Biochemist: The target is a DUF1902 domain-containing protein from Planctomycetales, possibly just one domain of it.

Its sequence is: MDLSKYSGSGDVPVFNCVIYVSKSDDGGIHARVANLAEFECAAASEREAIMKLVPAFKERVRVLTQSGSEIPWIEPPSPKEPAEQERFVPVHL

The starting binder is a nanobody: QVQLVESGGGLVQAEGSLRLSCLVSGDIDVIYYLGWYRQAPGKQREFVARISSIGRTEYADSVRGRFTISKDNSKKTLYLQMGSLQPEDTAVYYCRLLTPLDYWGQGTQVTVSS

Predicted starting complex, target first:
Amino acid sequence: MDLSKYSGSGDVPVFNCVIYVSKSDDGGIHARVANLAEFECAAASEREAIMKLVPAFKERVRVLTQSGSEIPWIEPPSPKEPAEQERFVPVHL
Amino acid sequence: QVQLVESGGGLVQAEGSLRLSCLVSGDIDVIYYLGWYRQAPGKQREFVARISSIGRTEYADSVRGRFTISKDNSKKTLYLQMGSLQPEDTAVYYCRLLTPLDYWGQGTQVTVSS
Repeated sequence: MDLSKYSGSGDVPVFNCVIYVSKSDDGGIHARVANLAEFECAAASEREAIMKLVPAFKERVRVLTQSGSEIPWIEPPSPKEPAEQERFVPVHL
Repeated sequence: QVQLVESGGGLVQAEGSLRLSCLVSGDIDVIYYLGWYRQAPGKQREFVARISSIGRTEYADSVRGRFTISKDNSKKTLYLQMGSLQPEDTAVYYCRLLTPLDYWGQGTQVTVSS
């Protein structure tokens, strides 16, 4: 899902959270957000990593929107390393 | 409410060392970066070093090999060990905490004389 606004019965903005995931040396998962304030975490699984990162991404967007600040999107997203895989998570505020 | 208080700045001769500290008070999220930025008169604030909540570090090229960032989670304190200081390192050094919110300290002056 892209960052453009969509229309329907409700006009709720949807933002694309770009996440890079990779295996860490200890067998877990390293993950980072690539298109806003490169948050990162380590977790036992990809699902757990995404569950940590998406709320941080959503809260950052929410706070900036509420304060009237421009959101400092990283566009294009940060470069992906060869061992990383890309995930897109649509986020509603 | 999060507050950041820097200390350890001062006047030092070239080739000297200083250790900056930043005390973080308040509750912080589990995902964050702590970092140091600096601003010399007439220049834009520039990145110096940062450390993530999982301990990964990054350095500006200008300080790599001379500065070491670290944190002590039990003391809620971020450190910057600065070695081989040169006059061009003279600046106000700021502690930054980036979470969903962005917090800055008031800064501490570092002056390196020849």

Where does it sit?

Structural biologist: On a site spanning the target's loop at E38 and F39, strand residues H30, E40 and C41, and a helical face from K52 to V63. Numbering is sequential along each chain, without an antibody scheme. All structures and binding effects here come from computed models of the complex, not from measurements.

Biochemist: What does L101→Y do in the binder's CDR3?

Structural biologist: It gives a large predicted gain. Tyrosine keeps leucine's packing against target V63 and adds a hydrogen bond to target E59, while binder P100 now rests against target R60. A ring with a polar tip plausibly suits this partly nonpolar, partly charged helix. Y101 is carried forward.

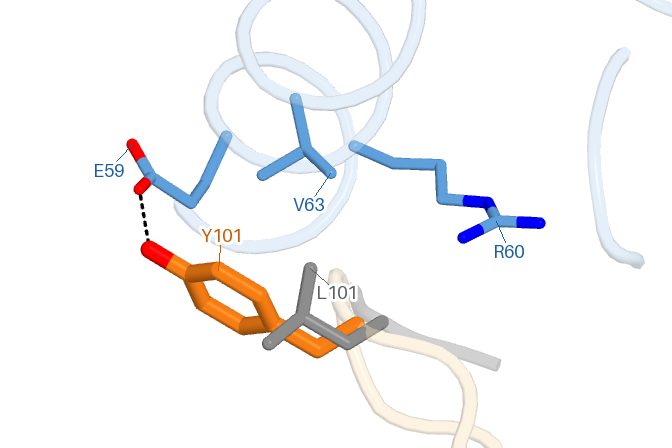
L101→Y beside target E59, R60 and V63, with the old side chain gray, the new one orange and target residues blue. Throughout, dashed lines are the polar contacts of just the one model drawn; only those that persist from model to model count as bonds in the text.

Biochemist: And V30→P in CDR1?

Structural biologist: Predicted binding is much weaker than for the best design so far. Neither residue contacts the target consistently, yet binder Y33 loses its hydrogen bond to target E38, and binder D102 its salt bridge to target R60, despite new packing around E38. Proline may act indirectly by reshaping the loop.

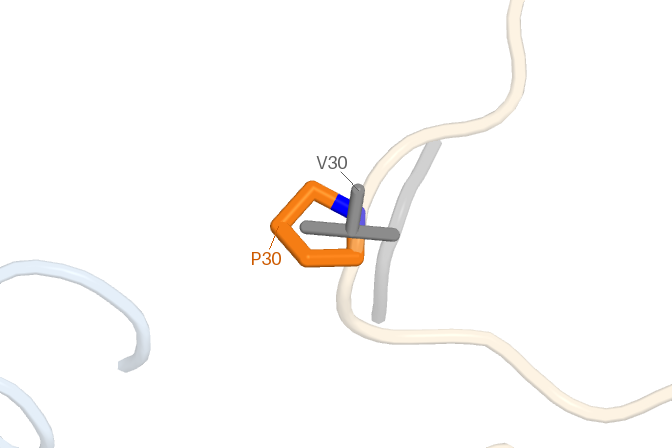
V30→P, with no target residue near enough to draw.

Biochemist: What about Y33→W, S53→L and Y101→R, one in each CDR?

Structural biologist: That is a large predicted loss, and the mutant cannot be placed reliably on the target. Previously, Y33 bonded to target E38's backbone, S53 grazed target E40, and Y101 met target E59 and V63. Replacing either tyrosine could be costly, but the effects cannot be separated.

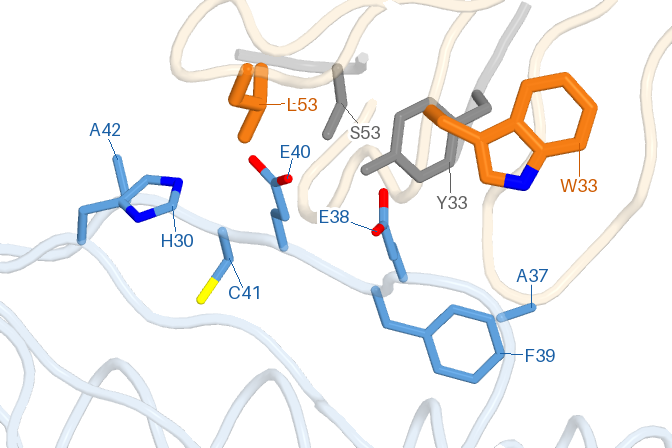
Y33→W and S53→L near target H30 and A37 through A42.

Biochemist: How about I54→L in CDR2, with T99→N and P100→A in CDR3?

Structural biologist: This mutant is predicted to bind more tightly. L54 keeps isoleucine's contacts with target E40 and C41 and also reaches A42. N99, like threonine, only brushes target F39 and R60. A100 retains the contact with target E59 and the backbone hydrogen bond to R60, but gives up proline's packing against A56 and R60. Binder Y101 loses its hydrogen bond to E59, so that bond appears dispensable. All three substitutions join Y101 in the best design so far.

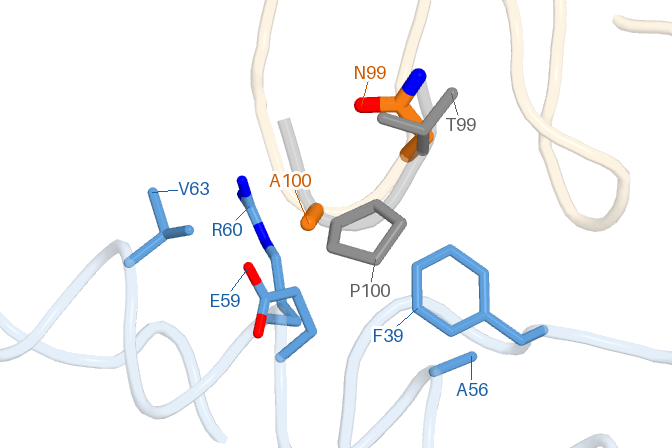
P100→A and T99→N beside target F39, A56, E59, R60 and V63.

Biochemist: From there, what do L54→T, A100→I and D102→K do?

Structural biologist: They are expected to reduce affinity sharply, and no dependable complex emerges. Threonine offers the target strand less nonpolar surface, isoleucine adds bulk by target E59, and lysine puts positive charge near target R60, which D102 only skimmed. Any of these might contribute.

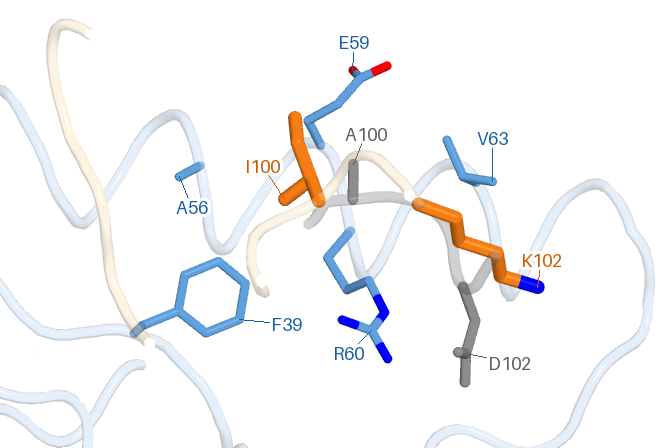
A100→I and D102→K near target F39, E59, R60 and V63.

Biochemist: What if only position 54 reverts, L54→I?

Structural biologist: Predicted binding is about the same. Isoleucine loses the contact with target A42 but still covers E40 and C41. That suggests the earlier gain came from N99, A100 or both. L54 stays.

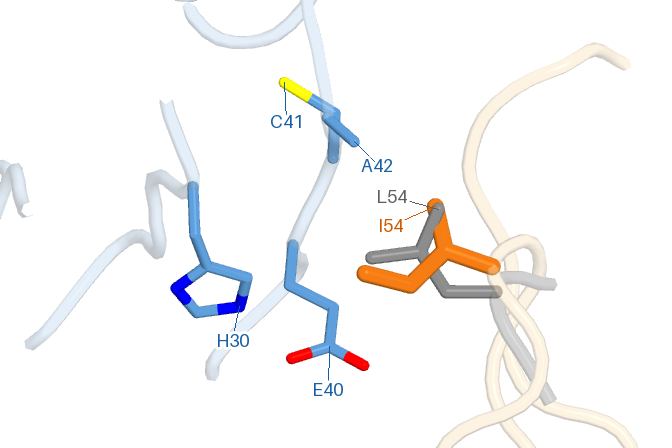
L54→I against target H30, E40, C41 and A42.

Biochemist: And A100→S?

Structural biologist: It is computed to be strongly unfavorable. Serine keeps alanine's contact with target E59 and backbone bond to R60, so the local contacts don't explain it. Farther away, binder I31 loses touch with target A56, and binder R56 loses its hydrogen bond to target H30. Perhaps accommodating a hydroxyl shifts the whole binder.

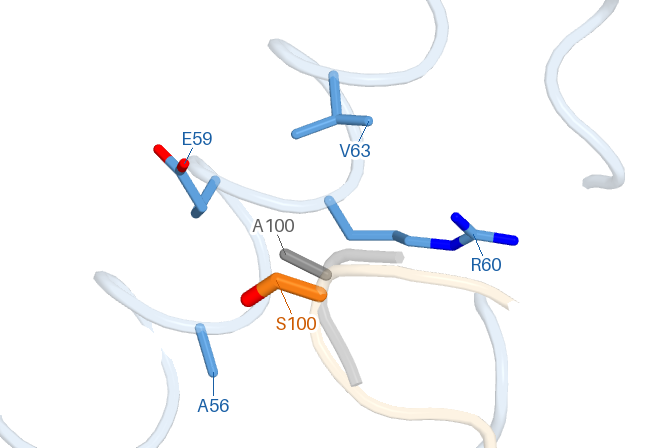
A100→S beside target A56, E59, R60 and V63.

Biochemist: What about A100→L?

Structural biologist: This mutant is predicted to bind far more weakly, with no trustworthy placement. Alanine lies close enough to the helix for its backbone to bond to target R60, so there is probably no room for leucine.

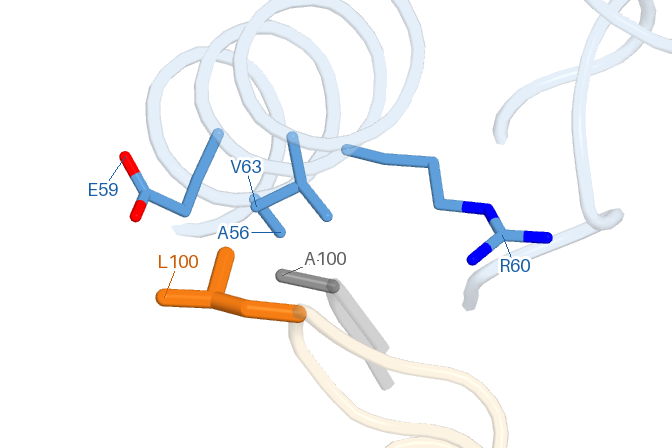
A100→L overlaid on the earlier design's pose, with target A56, E59, R60 and V63.

Biochemist: How does L54→G fare?

Structural biologist: It brings a large predicted loss. The packing against target E40, C41 and A42 disappears. Like-charge pairings also vanish, binder E58 with target E38 and binder R96 with target R60, but that apparently does not compensate. Since leucine and isoleucine both serve, this strand seems to need a nonpolar side chain covering it.

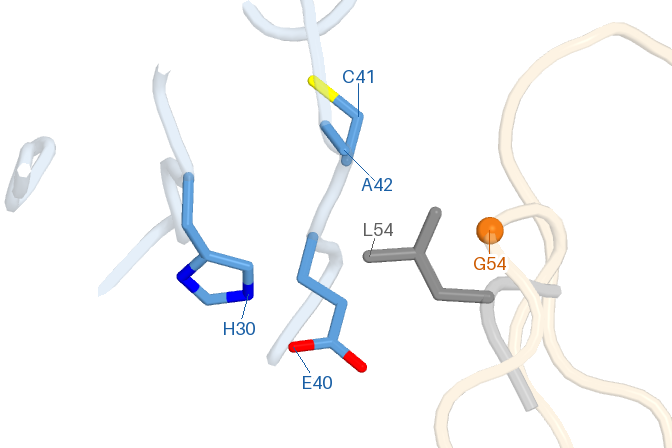
L54→G beside target H30, E40, C41 and A42.

Biochemist: And N99→T, A100→L and Y101→L together?

Structural biologist: Predicted binding is far weaker, and the binder's position becomes uncertain. T99 and L101 restore starting residues, near target R60 and V63 respectively. A100→L was already damaging alone, so crowding at the helix could be enough to explain this.

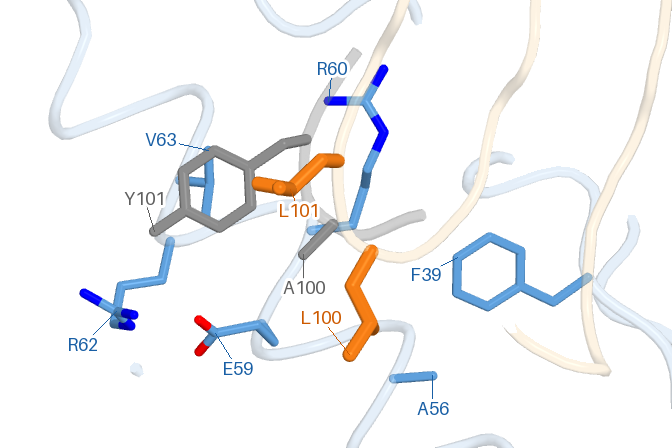
A100→L and Y101→L along target A56, E59, R60, R62 and V63.

Biochemist: What comes of L54→F, N99→W and A100→V?

Structural biologist: The combination is computed to be highly unfavorable, leaving no reliable contacts to inspect. Every side chain grows: at the target strand, near target F39, and against target E59. Crowding is plausible, though no single substitution can be blamed.

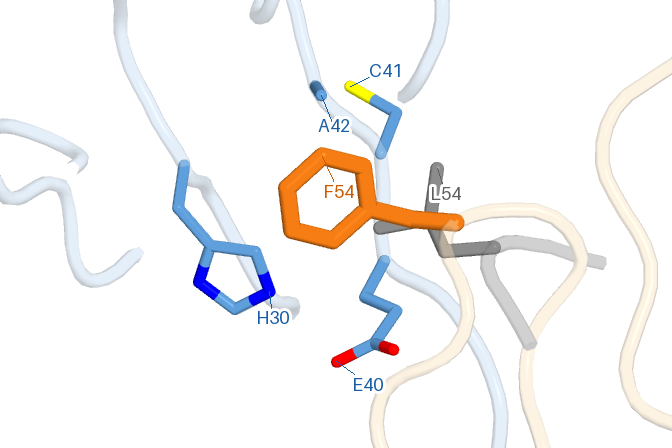
L54→F next to target H30, E40, C41 and A42.

Biochemist: What about S52→Y in CDR2?

Structural biologist: It is expected to reduce affinity greatly. Serine nestles against target E40 and hydrogen-bonds to it, whereas the tyrosine mutant finds no convincing fit. Both carry a hydroxyl, but the ring probably pushes it too far out and crowds the glutamate.

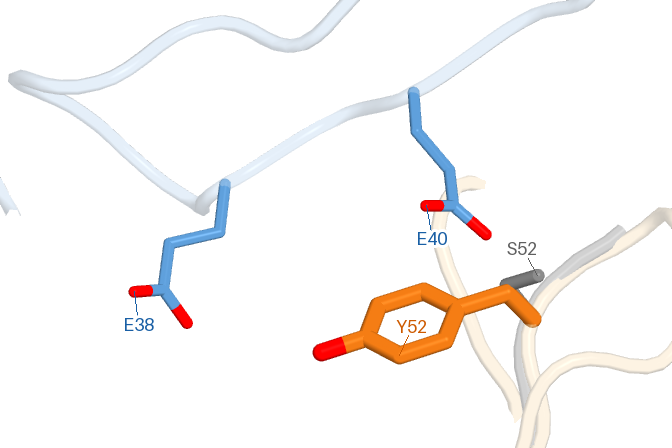
S52→Y overlaid on the earlier design's pose, with target E38 and E40.

Biochemist: And R56→H in the same loop?

Structural biologist: A large predicted loss follows. Arginine forms a salt bridge with target E40 and a hydrogen bond with H30. Histidine, shorter and mostly neutral, touches and hydrogen-bonds to E40 but makes neither original interaction. Binder Y33 also loses its bond to target E38, although binder L98 gains contact there. Charge and reach both seem to matter.

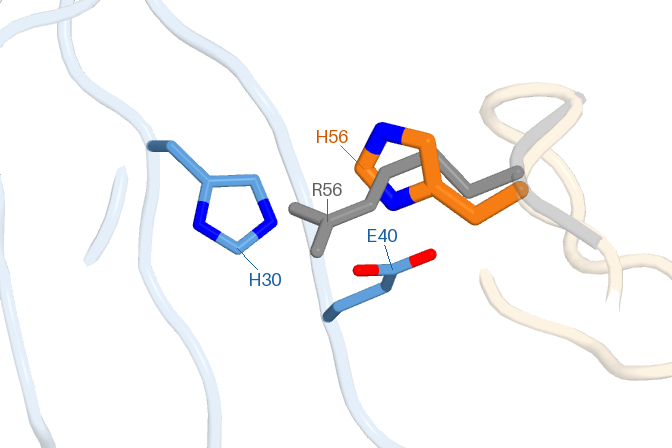
R56→H beside target H30 and E40.

Biochemist: How do I31→F, N99→S and A100→L turn out?

Structural biologist: The mutant is predicted to bind much more weakly, and its arrangement on the target is unresolved. I31 in CDR1 sat among target F39, K52, L53 and A56, where phenylalanine may be too large, while N99 made little contact. With L100 present, however, neither of the other substitutions can be judged.

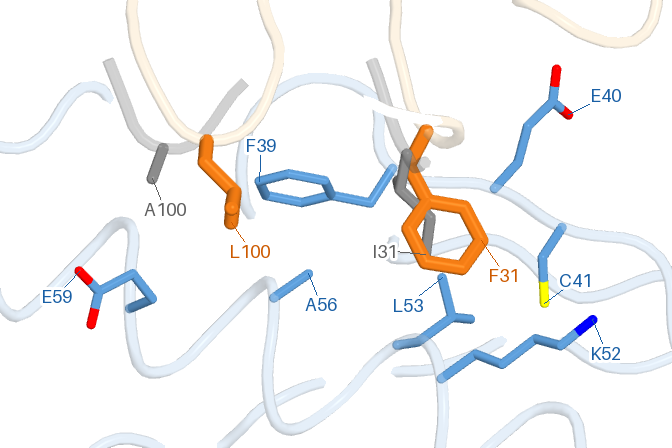
I31→F and A100→L near target F39, K52, L53, A56 and E59.

Biochemist: What about I31→D, Y33→I and D102→N?

Structural biologist: Predicted binding is much weaker, without a credible complex. Aspartate puts charge into the largely nonpolar patch around target F39 and L53, and isoleucine cannot make tyrosine's hydrogen bond to target E38. Both look likelier causes than changing the peripheral D102, but neither is isolated.

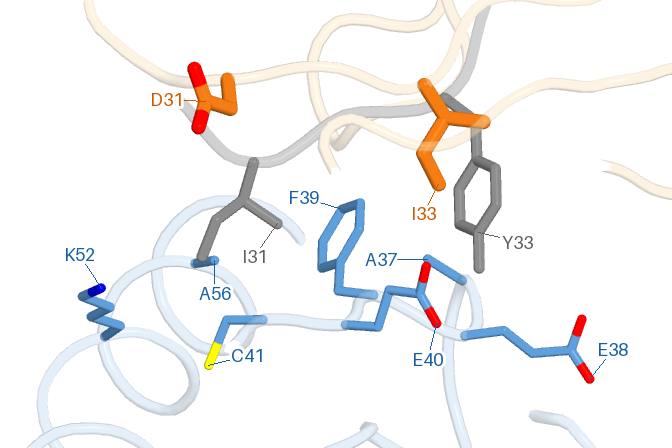
I31→D and Y33→I overlaid on the earlier design's pose, with target E38, F39, E40, K52 and A56.

Biochemist: And Y33→R alone?

Structural biologist: That is a predicted loss. Arginine preserves both the packing against target E38 and the bond to its backbone, while binder I31 loses contact with target K52. The contacts explain little, though a rigid ring may support CDR1 better than a flexible chain does.

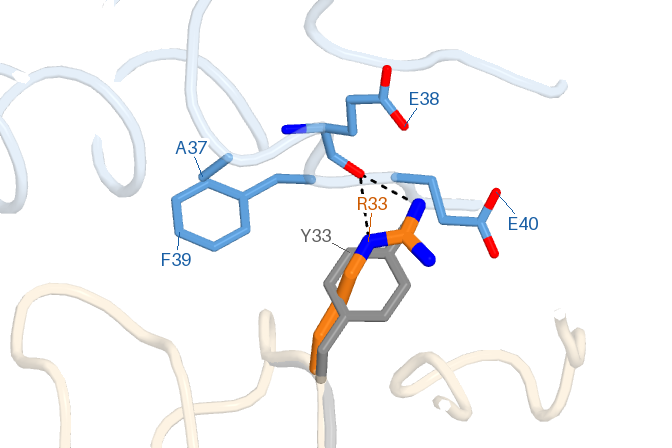
Y33→R beside target A37, E38, F39 and E40.

Biochemist: What happens with L98→A, N99→R and Y101→L?

Structural biologist: They are computed to be very unfavorable. Position 98 remains marginal, R99 adds a backbone hydrogen bond to target R60, and L101 still meets target V63. Target E38 gains packing from binder R50 and a salt bridge from binder R96, but loses its bond to binder Y33. Binder I31 also leaves target A56. The new contacts apparently cannot offset those losses and the removal of the Y101 ring.

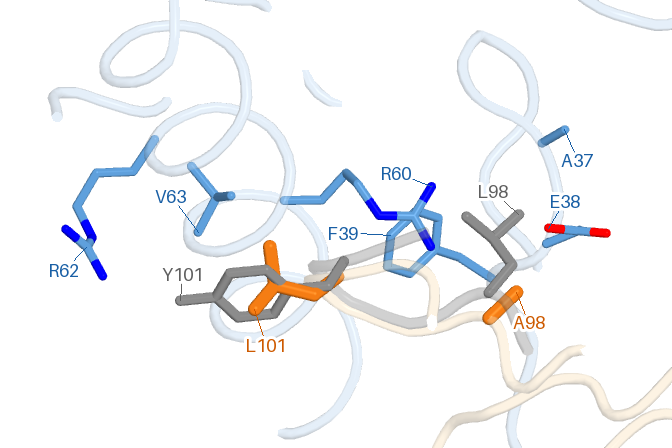
Y101→L and L98→A near target A37, E38, F39, R60 and V63.

Biochemist: And Y33→R, N99→L and Y101→V?

Structural biologist: These are expected to reduce affinity substantially, and no clear binding geometry results. R33 was unfavorable alone, and valine may be too short to cover target V63 as tyrosine did. The effect of leucine near target F39 and R60 is unknown.

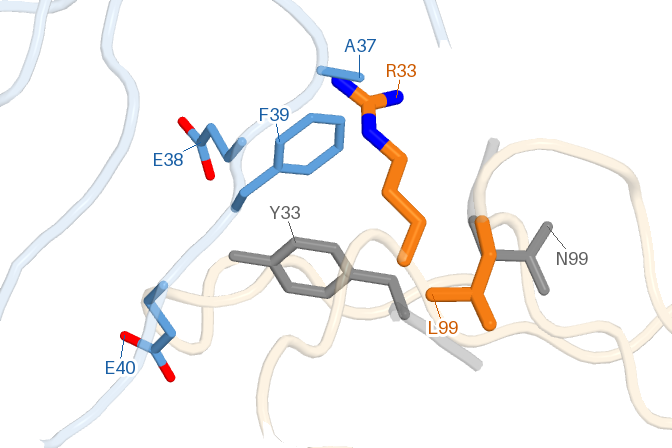
Y33→R and N99→L beside target A37, E38, F39 and E40.

Biochemist: What does Y101→S do?

Structural biologist: It produces a large predicted loss. Tyrosine lies against target V63, which serine scarcely reaches. A hydroxyl alone is evidently insufficient, and since tyrosine also outperforms leucine, its broad ring probably matters.

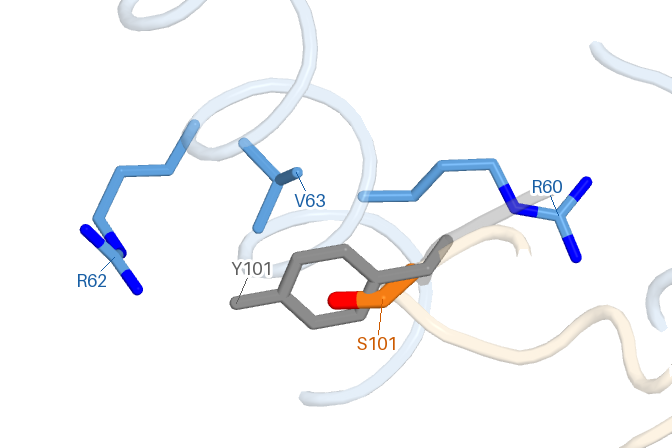
Y101→S near target R60, R62 and V63.

Biochemist: Which design is best overall?

Structural biologist: The one carrying I54→L, T99→N, P100→A and L101→Y. It is predicted to bind far more tightly than the start, with moderate confidence in the modelled interface.

Its sequence is: QVQLVESGGGLVQAEGSLRLSCLVSGDIDVIYYLGWYRQAPGKQREFVARISSLGRTEYADSVRGRFTISKDNSKKTLYLQMGSLQPEDTAVYYCRLLNAYDYWGQGTQVTVSS

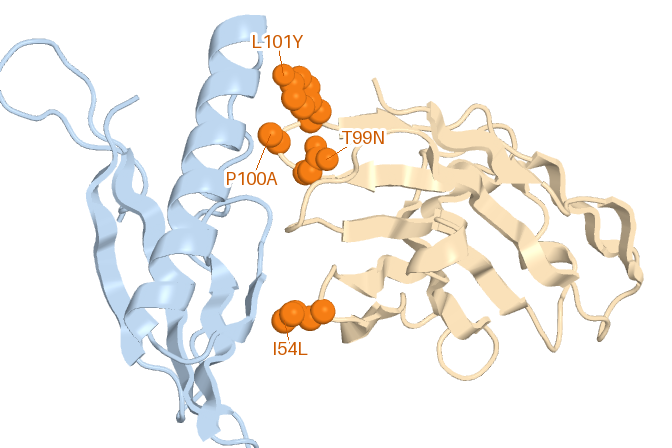
The final complex, with the target pale blue, the binder pale orange and side chains that differ from the start as orange spheres.

Biochemist: So what does this target want from a binder?

Structural biologist: At the target helix, the predictions favor tyrosine at binder position 101 against target V63, and a compact nonpolar residue at 100, such as alanine, whose backbone bonds to target R60. At the strand, they favor leucine or isoleucine at binder position 54, a small S52 bonding to target E40, and a long, positive R56 linking target E40 and H30. Binder Y33 and R50 hold target E38, while binder I31 fills the patch by target F39 and L53, though the case for R50 and I31 rests mainly on contacts.

They disfavor serine or bulky residues at binder position 100, a large ring at 52, proline at 30, arginine at 33, histidine at 56, and stripping down the side chains at 54 or 101.